Side-chain swaps in a minibinder against a Lactuca GRF-type domain-containing protein

Our target is a GRF-type domain-containing protein from Lactuca, possibly just one domain of it.

Target sequence: MVICTCGSVAVRVTSWTDLNPGRRFWSCARNGRSCPFLGWVDDLMCHRAVDVIPGLLRRMNNVQMMLIQARADVVKLKWMLILSWFFFFRLYTYALSSSWIWGCIWNIGMEWKELRPFIKDWNGMSCVHLSKIGME

The site combines a helical stretch, where hydrophobic side chains mix with arginines, and neighbouring loops and strands that offer a tryptophan and several charges. We begin with a 78-residue minibinder that meets it mainly through its second and third helices.

Starting binder: GAHFHHFEHHLSRQKNLPPAARRNMRLVQAMLDELARGRRELRREGLSERQLAQVDYLFDELIARFEASRERQLSVRQ

Folding the sequences together gives this model.
């Protein structure tokens, strides 16, 4: 057990620096302003390790970032497809509604043209087009 | 070891994946191969037994961190 000069128990921390890649050292748990470096847990890395490990770490981080970006691209494409199906459905239902409305207007217009010669005898506004349109 | 064999099994089962998923699996496999190559390269340097244990500890930690990141990717795929 390693104890800092401040009295706190030291913990092991891994260094990822270019000079000490993956080398563990003792760090004060409190990490105060005057807490000194408490020394290394692991022996000095060989020269080849210093040459190899930082490059591997950078490549690993790049792969992880590419995987995150690719997943984000897939999620974005899925939402674009869902939204396009939603908009297509809305346009389709709007087109059906519009066609039904124009059909109703056309039928009301035809009923009005056939009734126009008798408009003098039309006593009330109670002649409701809606109830008479579908009847003989 | 065991993680590598499990990963190869998953690759064979996911043969019918979309092109983007296949590319992601190739990236993961290539990275694991590079870590294994780096470990072999360092072990050939004539290191002491203590230094060899340090190298193995380091690469086990790197592989574990990489596998944890990969599993996070898969768990979001619900």
């Amino acid at each position: 057990m390693v104890i800092c000069t401040c009295g706190s128990v030291a913990v092991r921390v891994t260094s990822w620096t270019d000079l000490n890649p993956g080398r563990r050292f003792w760090s004060c748990a409190r990490n105060g302003r005057s807490c000194p470096f408490l020394g290394w847990v692991d022996d000095l890395m060989c020269h080849r390790a210093v040459d190899v490990i930082p490059g591997l770490l950078r490549r690993m981080n790049n792969v992880q970032m590419m995987l995150i970006q690719a997943r984000a691209d897939v999620v974005k494409l899925k939402w674009m497809l869902i939204l396009s199906w939603f908009f297509f459905f809305r346009l389709y239902t709007y087109a059906l509604s519009s066609s039904w409305i124009w059909g109703c207007i056309w039928n009301i217009g035809m009923e009005w043209k056939e009734l126009r010669p008798f408009i003098k005898d039309w006593n009330g506004m109670s002649c409701v087009h809606l109830s008479k349109i579908g009847m003989e | 070891g065991a993680h590598f064999h499990h990963f190869e099994h998953h690759l064979s089962r996911q043969k019918n994946l979309p092109p983007a998923a296949r590319r992601n699996m190739r990236l993961v496999q290539a990275m694991l191969d590079e870590l294994a190559r780096g470990r072999r390269e360092l072990r050939r340097e004539g290191l002491s037994e203590r230094q060899l244990a340090q190298v193995d500890y380091l690469f086990d930690e790197l592989i574990a961190r990489f596998e944890a990141s990969r599993e996070r990717q898969l768990s979001v795929r619900q």

All structures and outcomes here come from computation, and none from experiment.

In the starting binder, Asn24 in helix 2 and Gln73 in helix 3 both rest against target Leu67. What would you expect p.Asn24Phe + p.Gln73Val to do to binding strength, if anything?

Prediction: Probably weaken it greatly, so we keep the starting design. The variant cannot be placed reliably on the target, which leaves no new contacts to interpret and no way to blame either swap alone.

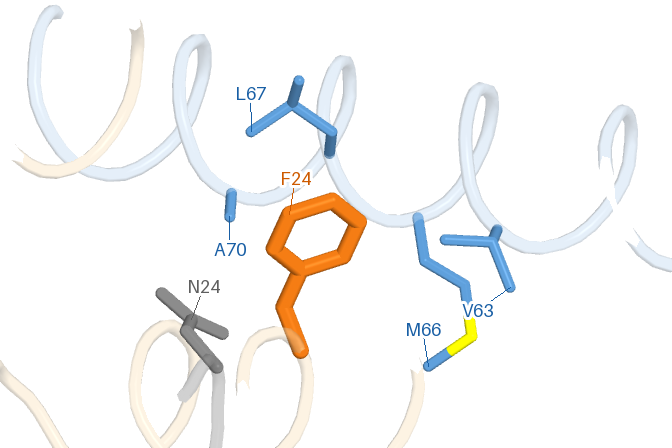
Binder swap p.Asn24Phe, with the old side chain gray, the new one orange, and target Val63, Met66, Leu67 and Ala70 blue. The close-ups each come from a single predicted structure, whose polar contacts are dashed; a bond that most other predictions lack is treated as absent in the text.

Binder Tyr57, in helix 3, lies against target Arg24. Would you expect p.Tyr57Arg to help the binder engage?

Prediction: Yes, it should help, and this becomes the best design so far. The arginine still touches target Arg24, bringing two positive charges close, but it also forms a salt bridge with target Asp42. That attraction plausibly outweighs the repulsion.

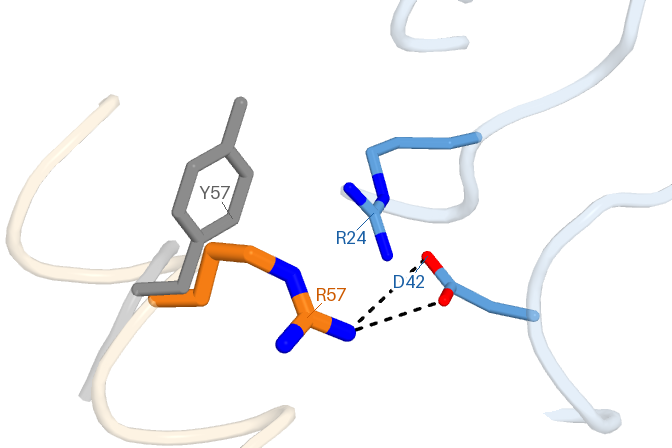
Binder swap p.Tyr57Arg beside target Arg24 and Asp42.

Binder Leu62, in helix 3, contacts target Trp16 and Met60. Suppose p.Leu62Ile were present: would we have a poorer binder?

Prediction: No, one about as good, and the leucine stays. Isoleucine keeps both contacts and adds target Leu57. These equally sized hydrophobic side chains seem to fill the space comparably well.

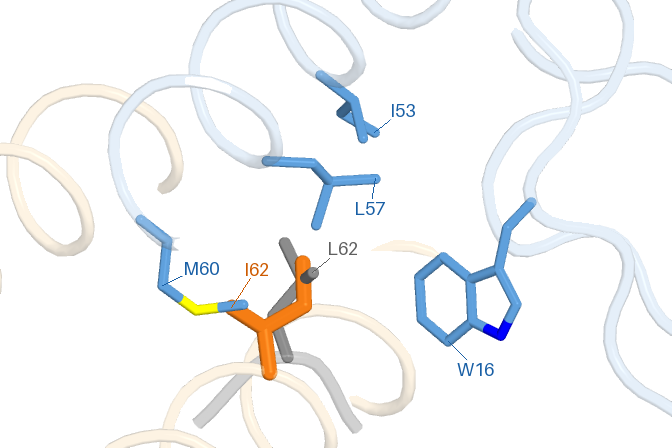
Binder swap p.Leu62Ile among target Trp16, Ile53, Leu57 and Met60.

One turn earlier, binder Leu58 presses against target Trp16 and Ile53. Can you explain what p.Leu58Ala does to binding?

Prediction: It greatly enhances modelled binding, and we carry it forward. Alanine only grazes target Trp16, Gly22 and Ile53. Elsewhere, binder Arg65 reaches target Met60, while binder Gln73 leaves target Leu67. Leucine may have crowded this spot, so that a smaller side chain lets the helix settle more comfortably.

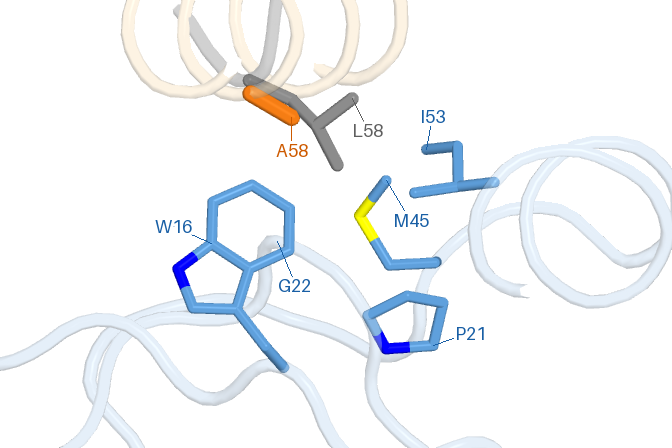
Binder swap p.Leu58Ala with target Trp16, Pro21, Gly22, Met45 and Ile53.

In helix 2, binder Met31 touches target Arg59, Met60 and Val63, while binder Glu34 touches target Leu56 and forms a salt bridge with target Arg59. Does p.Met31Phe + p.Glu34Gln favour binding or disfavour it?

Prediction: Neither, it seems, and the pair is dropped. The phenylalanine misses target Val63, and the glutamine keeps only target Leu56. The salt bridge may contribute little, although the two swaps could offset each other.

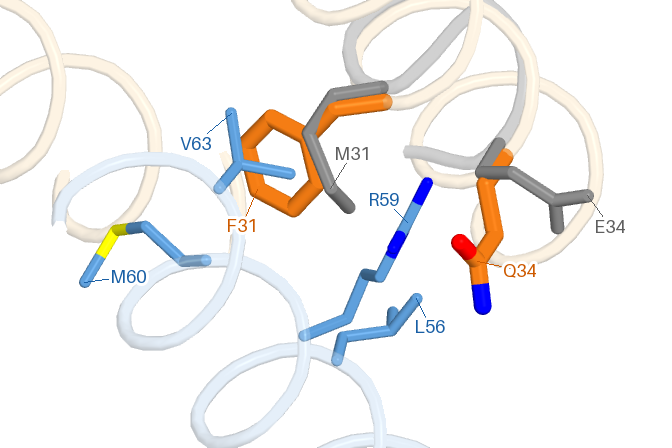
Binder swaps p.Met31Phe + p.Glu34Gln facing target Leu56, Arg59, Met60 and Val63.

Binder Arg77, at the end of helix 3, has no lasting contact with the target. How would you characterise the outcome of p.Arg77Tyr?

Prediction: Essentially unchanged binding, so the best design so far stands. The tyrosine reaches target Val74, and a few contacts form elsewhere, but binder Met31 loses target Val63. Added contacts need not amount to a net gain.

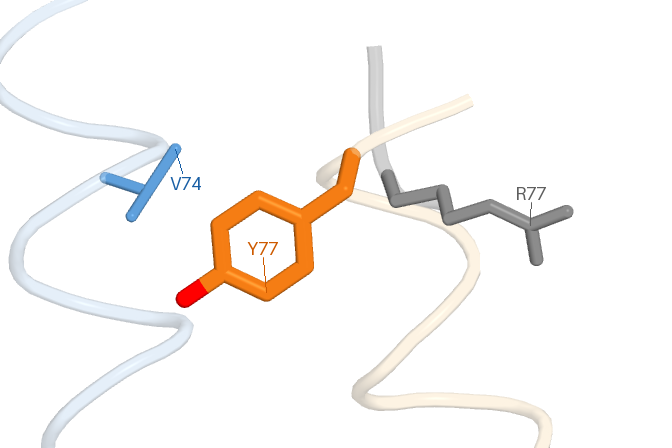
Binder swap p.Arg77Tyr next to target Val74.

Binder Arg44, in helix 2, also lacks a regular partner on the target. What effect, if any, would you expect from p.Arg44Ala?

Prediction: Probably none, and we leave it aside. Alanine finds no partner either, so this position likely lies outside the working interface.

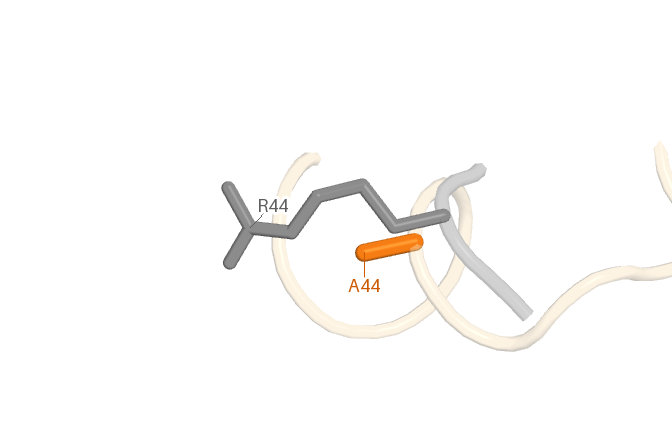
Binder swap p.Arg44Ala, with no target residue near enough to draw.

Neither Pro19 nor Met25, in the binder's second helix, consistently touches the target. Would you expect p.Pro19Ala + p.Met25Gln to help engagement?

Prediction: No, engagement seems unaffected, and neither swap is kept. Both new residues remain off the interface. Contacts shift elsewhere, with binder Phe7 meeting target Trp85, for example, but to no apparent benefit.

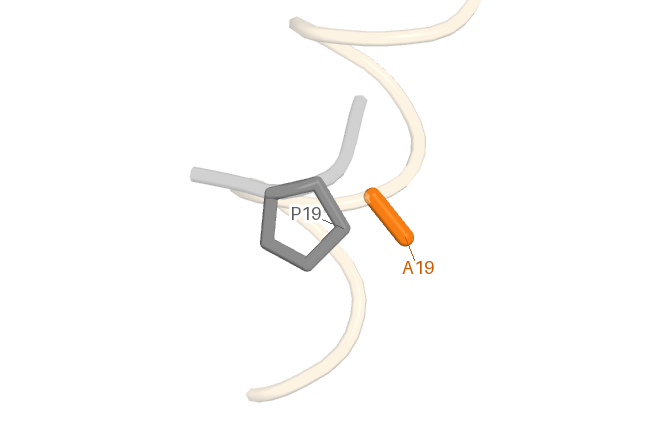
Binder swap p.Pro19Ala, with no target residue within drawing range.

Binder Arg70 and Arg77, both in helix 3, have no stable hold on the target. Suppose we make p.Arg70Ala + p.Arg77Tyr: does the binder become poorer?

Prediction: No, it should bind better, and this is now the best design so far. Binder Ala70 brushes target Leu67, and binder Tyr77 rests on target Val74. Binder Ala58 settles against target Trp16, binder Gln73 regains target Leu67, and a backbone hydrogen bond joins binder Arg72 to target Arg71. Since the tyrosine alone made no clear difference, p.Arg70Ala appears to matter, by itself or in combination. Removing a long, charged side chain may ease the helix's approach.

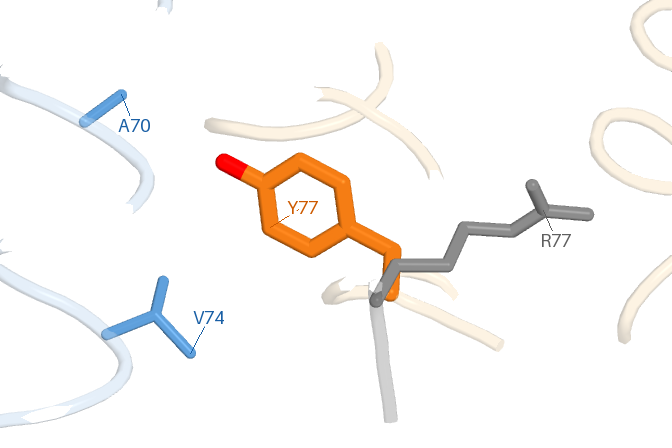
Binder swap p.Arg77Tyr with target Ala70 and Val74.

Back in helix 2, binder Asn24 touches target Leu67, and binder Glu45 lies along target Arg48. Can you explain the effect of p.Asn24Ser + p.Glu45Asp?

Prediction: It leaves binding about the same, and we pass it over. Serine only skims target Leu67 and Ala70, while aspartate adds a salt bridge to target Arg48. A small loss and gain may cancel, or both may be unimportant.

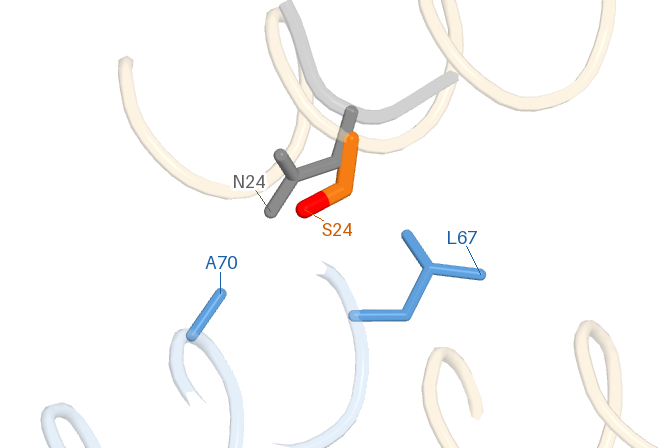
Binder swap p.Asn24Ser near target Leu67 and Ala70.

In helix 3, binder Arg57 touches target Arg24 and pairs with target Asp42, while binder Leu62 meets target Trp16 and Met60. Does p.Arg57Phe + p.Leu62Tyr favour binding or disfavour it?

Prediction: It strongly disfavours it, and both swaps are discarded. Phenylalanine retains target Arg24 but cannot form the salt bridge. Tyrosine touches target Trp16, Ile53 and Leu57, hydrogen-bonds to the backbone of target Gly22, and loses target Met60. Binder Glu34 and Leu35 also come away from target Leu56. Lost charge pairing and crowding are both plausible causes, and this design cannot separate them.

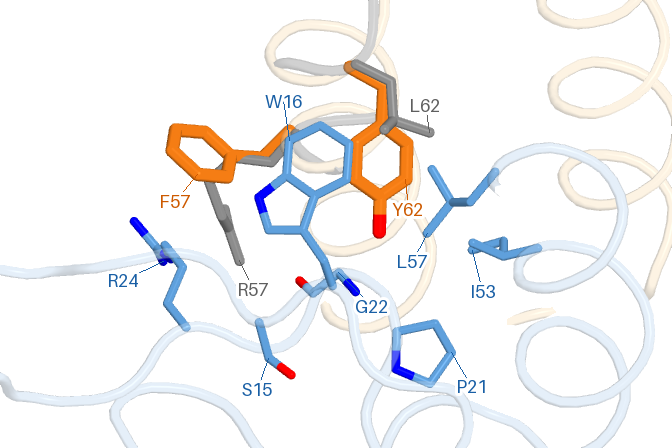
Binder swaps p.Arg57Phe + p.Leu62Tyr amid target residues including Trp16, Gly22, Arg24, Ile53 and Leu57.

Binder Ala58, in helix 3, now sits against target Trp16. How would you characterise the outcome of p.Ala58Met?

Prediction: Impaired binding, so alanine stays. Methionine touches more of the target, reaching Trp16, Gly22, Met45 and Ile53. Yet both it and leucine fare worse than alanine, which suggests that the space is too tight for a large side chain.

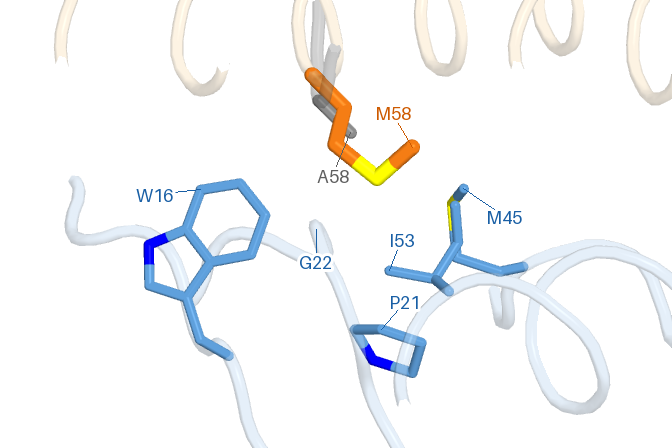
Binder swap p.Ala58Met among target Trp16, Pro21, Gly22, Met45 and Ile53.

Binder Glu61, in helix 3, hydrogen-bonds to target Thr14 and leans on both Thr14 and Trp16. What would you expect p.Glu61Asp to do to binding strength?

Prediction: Probably nothing, and glutamate remains. The shorter aspartate keeps only target Trp16. The hydrogen bond therefore looks dispensable, perhaps because water can replace it.

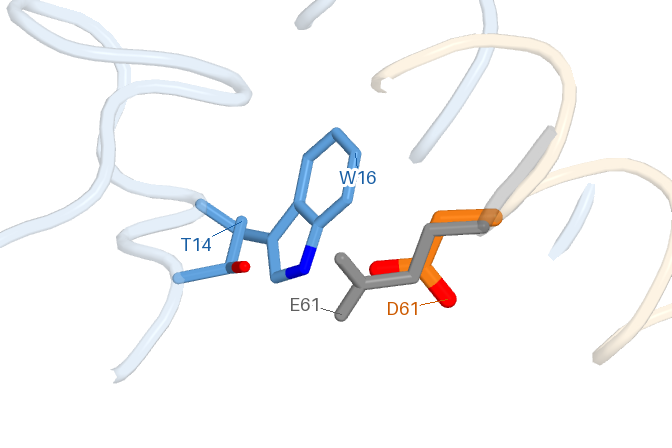
Binder swap p.Glu61Asp beside target Thr14 and Trp16.

Toward opposite ends of helix 3, binder Arg50 forms a salt bridge with target Asp43, and binder Ser75 just reaches target Arg71. Would p.Arg50His + p.Ser75Trp help engagement?

Prediction: No, it seems unaffected, and we keep neither. Histidine hydrogen-bonds to target Asp43, possibly standing in for the salt bridge. The tryptophan finds no settled contact, so its large ring apparently goes unused.

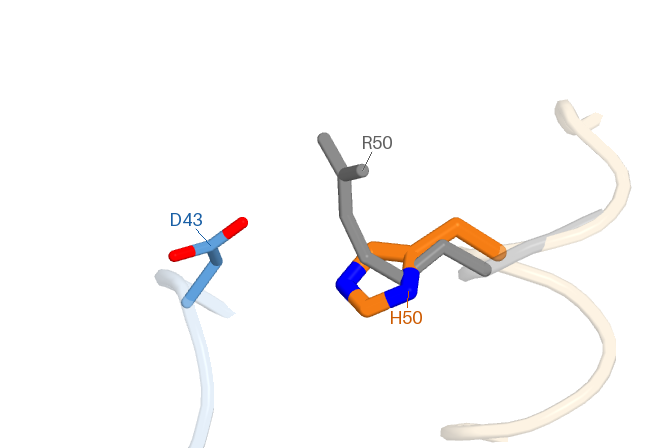
Binder swap p.Arg50His opposite target Asp43.

Two binder residues in helix 2 share target Arg48: Glu41 forms a salt bridge with it, and Glu45 lies alongside. Suppose p.Glu41Gln + p.Glu45Tyr were present: would binding be poorer?

Prediction: No, about as good as before, and the best design so far is retained. Glutamine makes only glancing contact with target Arg48 and Val52, while tyrosine rests on that arginine. Either the salt bridge is worth little or the ring may compensate for it.

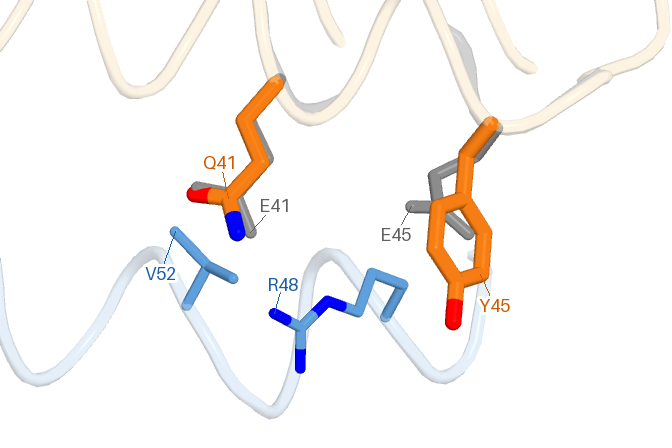
Binder swaps p.Glu41Gln + p.Glu45Tyr with target Arg48 and Val52.

Late in helix 3, binder Val76 touches target Arg71 and Val74 and shares a backbone hydrogen bond with target Lys78. Can you explain what p.Val76Phe does?

Prediction: It leaves binding much as it was, so valine stays. The ring adds target Val75, but the hydrogen bond disappears and binder Tyr77 loses target Val74. This looks like an even trade.

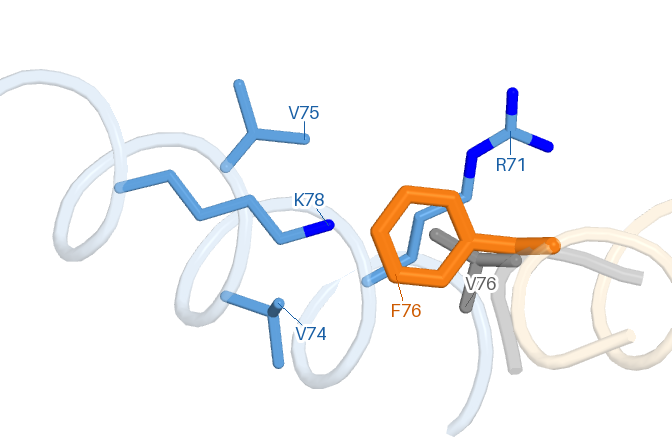
Binder swap p.Val76Phe near target Arg71, Val74, Val75 and Lys78.

Binder Met31, in helix 2, lies across target Arg59, Met60 and Val63. Does p.Met31Gln favour binding or disfavour it?

Prediction: Apparently neither, and methionine is kept. Glutamine still reaches target Met60 and Val63. Together with the earlier phenylalanine design, this suggests a position that accepts quite different chemistry.

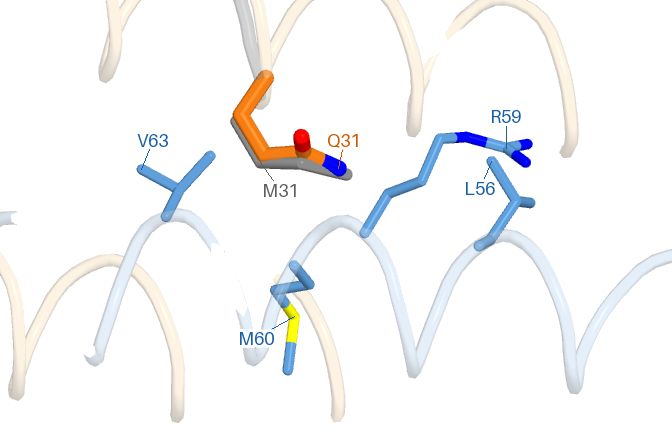
Binder swap p.Met31Gln facing target Leu56, Arg59, Met60 and Val63.

Binder Asn24, in helix 2, contacts target Leu67. How would you characterise the outcome of p.Asn24Ala?

Prediction: Binding is roughly unchanged, and the swap is not adopted. Alanine, like serine earlier, scarcely reaches target Leu67, so the asparagine's contact probably contributes little. Tolerance of small residues does not tell us whether a large one fits.

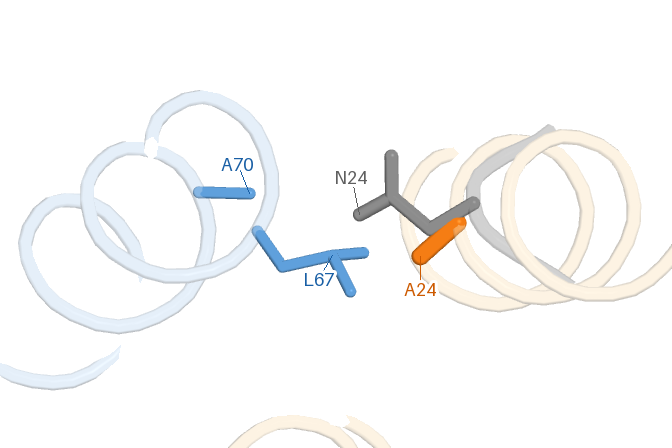
Binder swap p.Asn24Ala beside target Leu67 and Ala70.

The best design overall carries p.Tyr57Arg + p.Leu58Ala + p.Arg70Ala + p.Arg77Tyr. It is predicted to bind far better than the start, with a confidently modelled interface.

Final binder: GAHFHHFEHHLSRQKNLPPAARRNMRLVQAMLDELARGRRELRREGLSERQLAQVDRAFDELIARFEASAERQLSVYQ

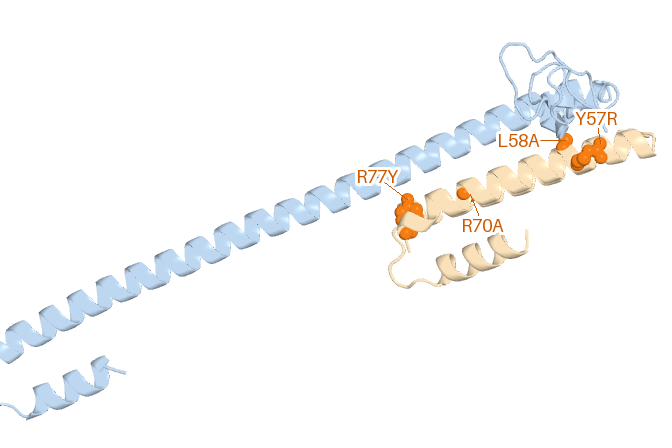
The whole final complex, with the target pale blue, the binder pale orange, and side chains that differ from the start as orange spheres.

What, then, does this target want? Most clearly, the predictions favour a small side chain at binder position 58, against target Trp16, and an arginine at binder position 57 to pair with target Asp42. They also favour binder Ala70 together with Tyr77, and accept leucine or isoleucine at binder position 62. In the model, binder Leu42, Phe59 and Phe66 supply hydrophobic packing along the target's helical stretch, and binder Gln54 hydrogen-bonds to the backbone of target Asp43, although no swap tests these four.

The predictions allow some freedom at binder positions 31, 34, 41, 45, 50, 61 and 76, and accept small residues at 24. They advise against bulk at binder position 58, and against the pairs p.Arg57Phe + p.Leu62Tyr and p.Asn24Phe + p.Gln73Val, whose individual effects remain unresolved. Around target Trp16 especially, they favour a side chain that fits the space over one that merely touches more.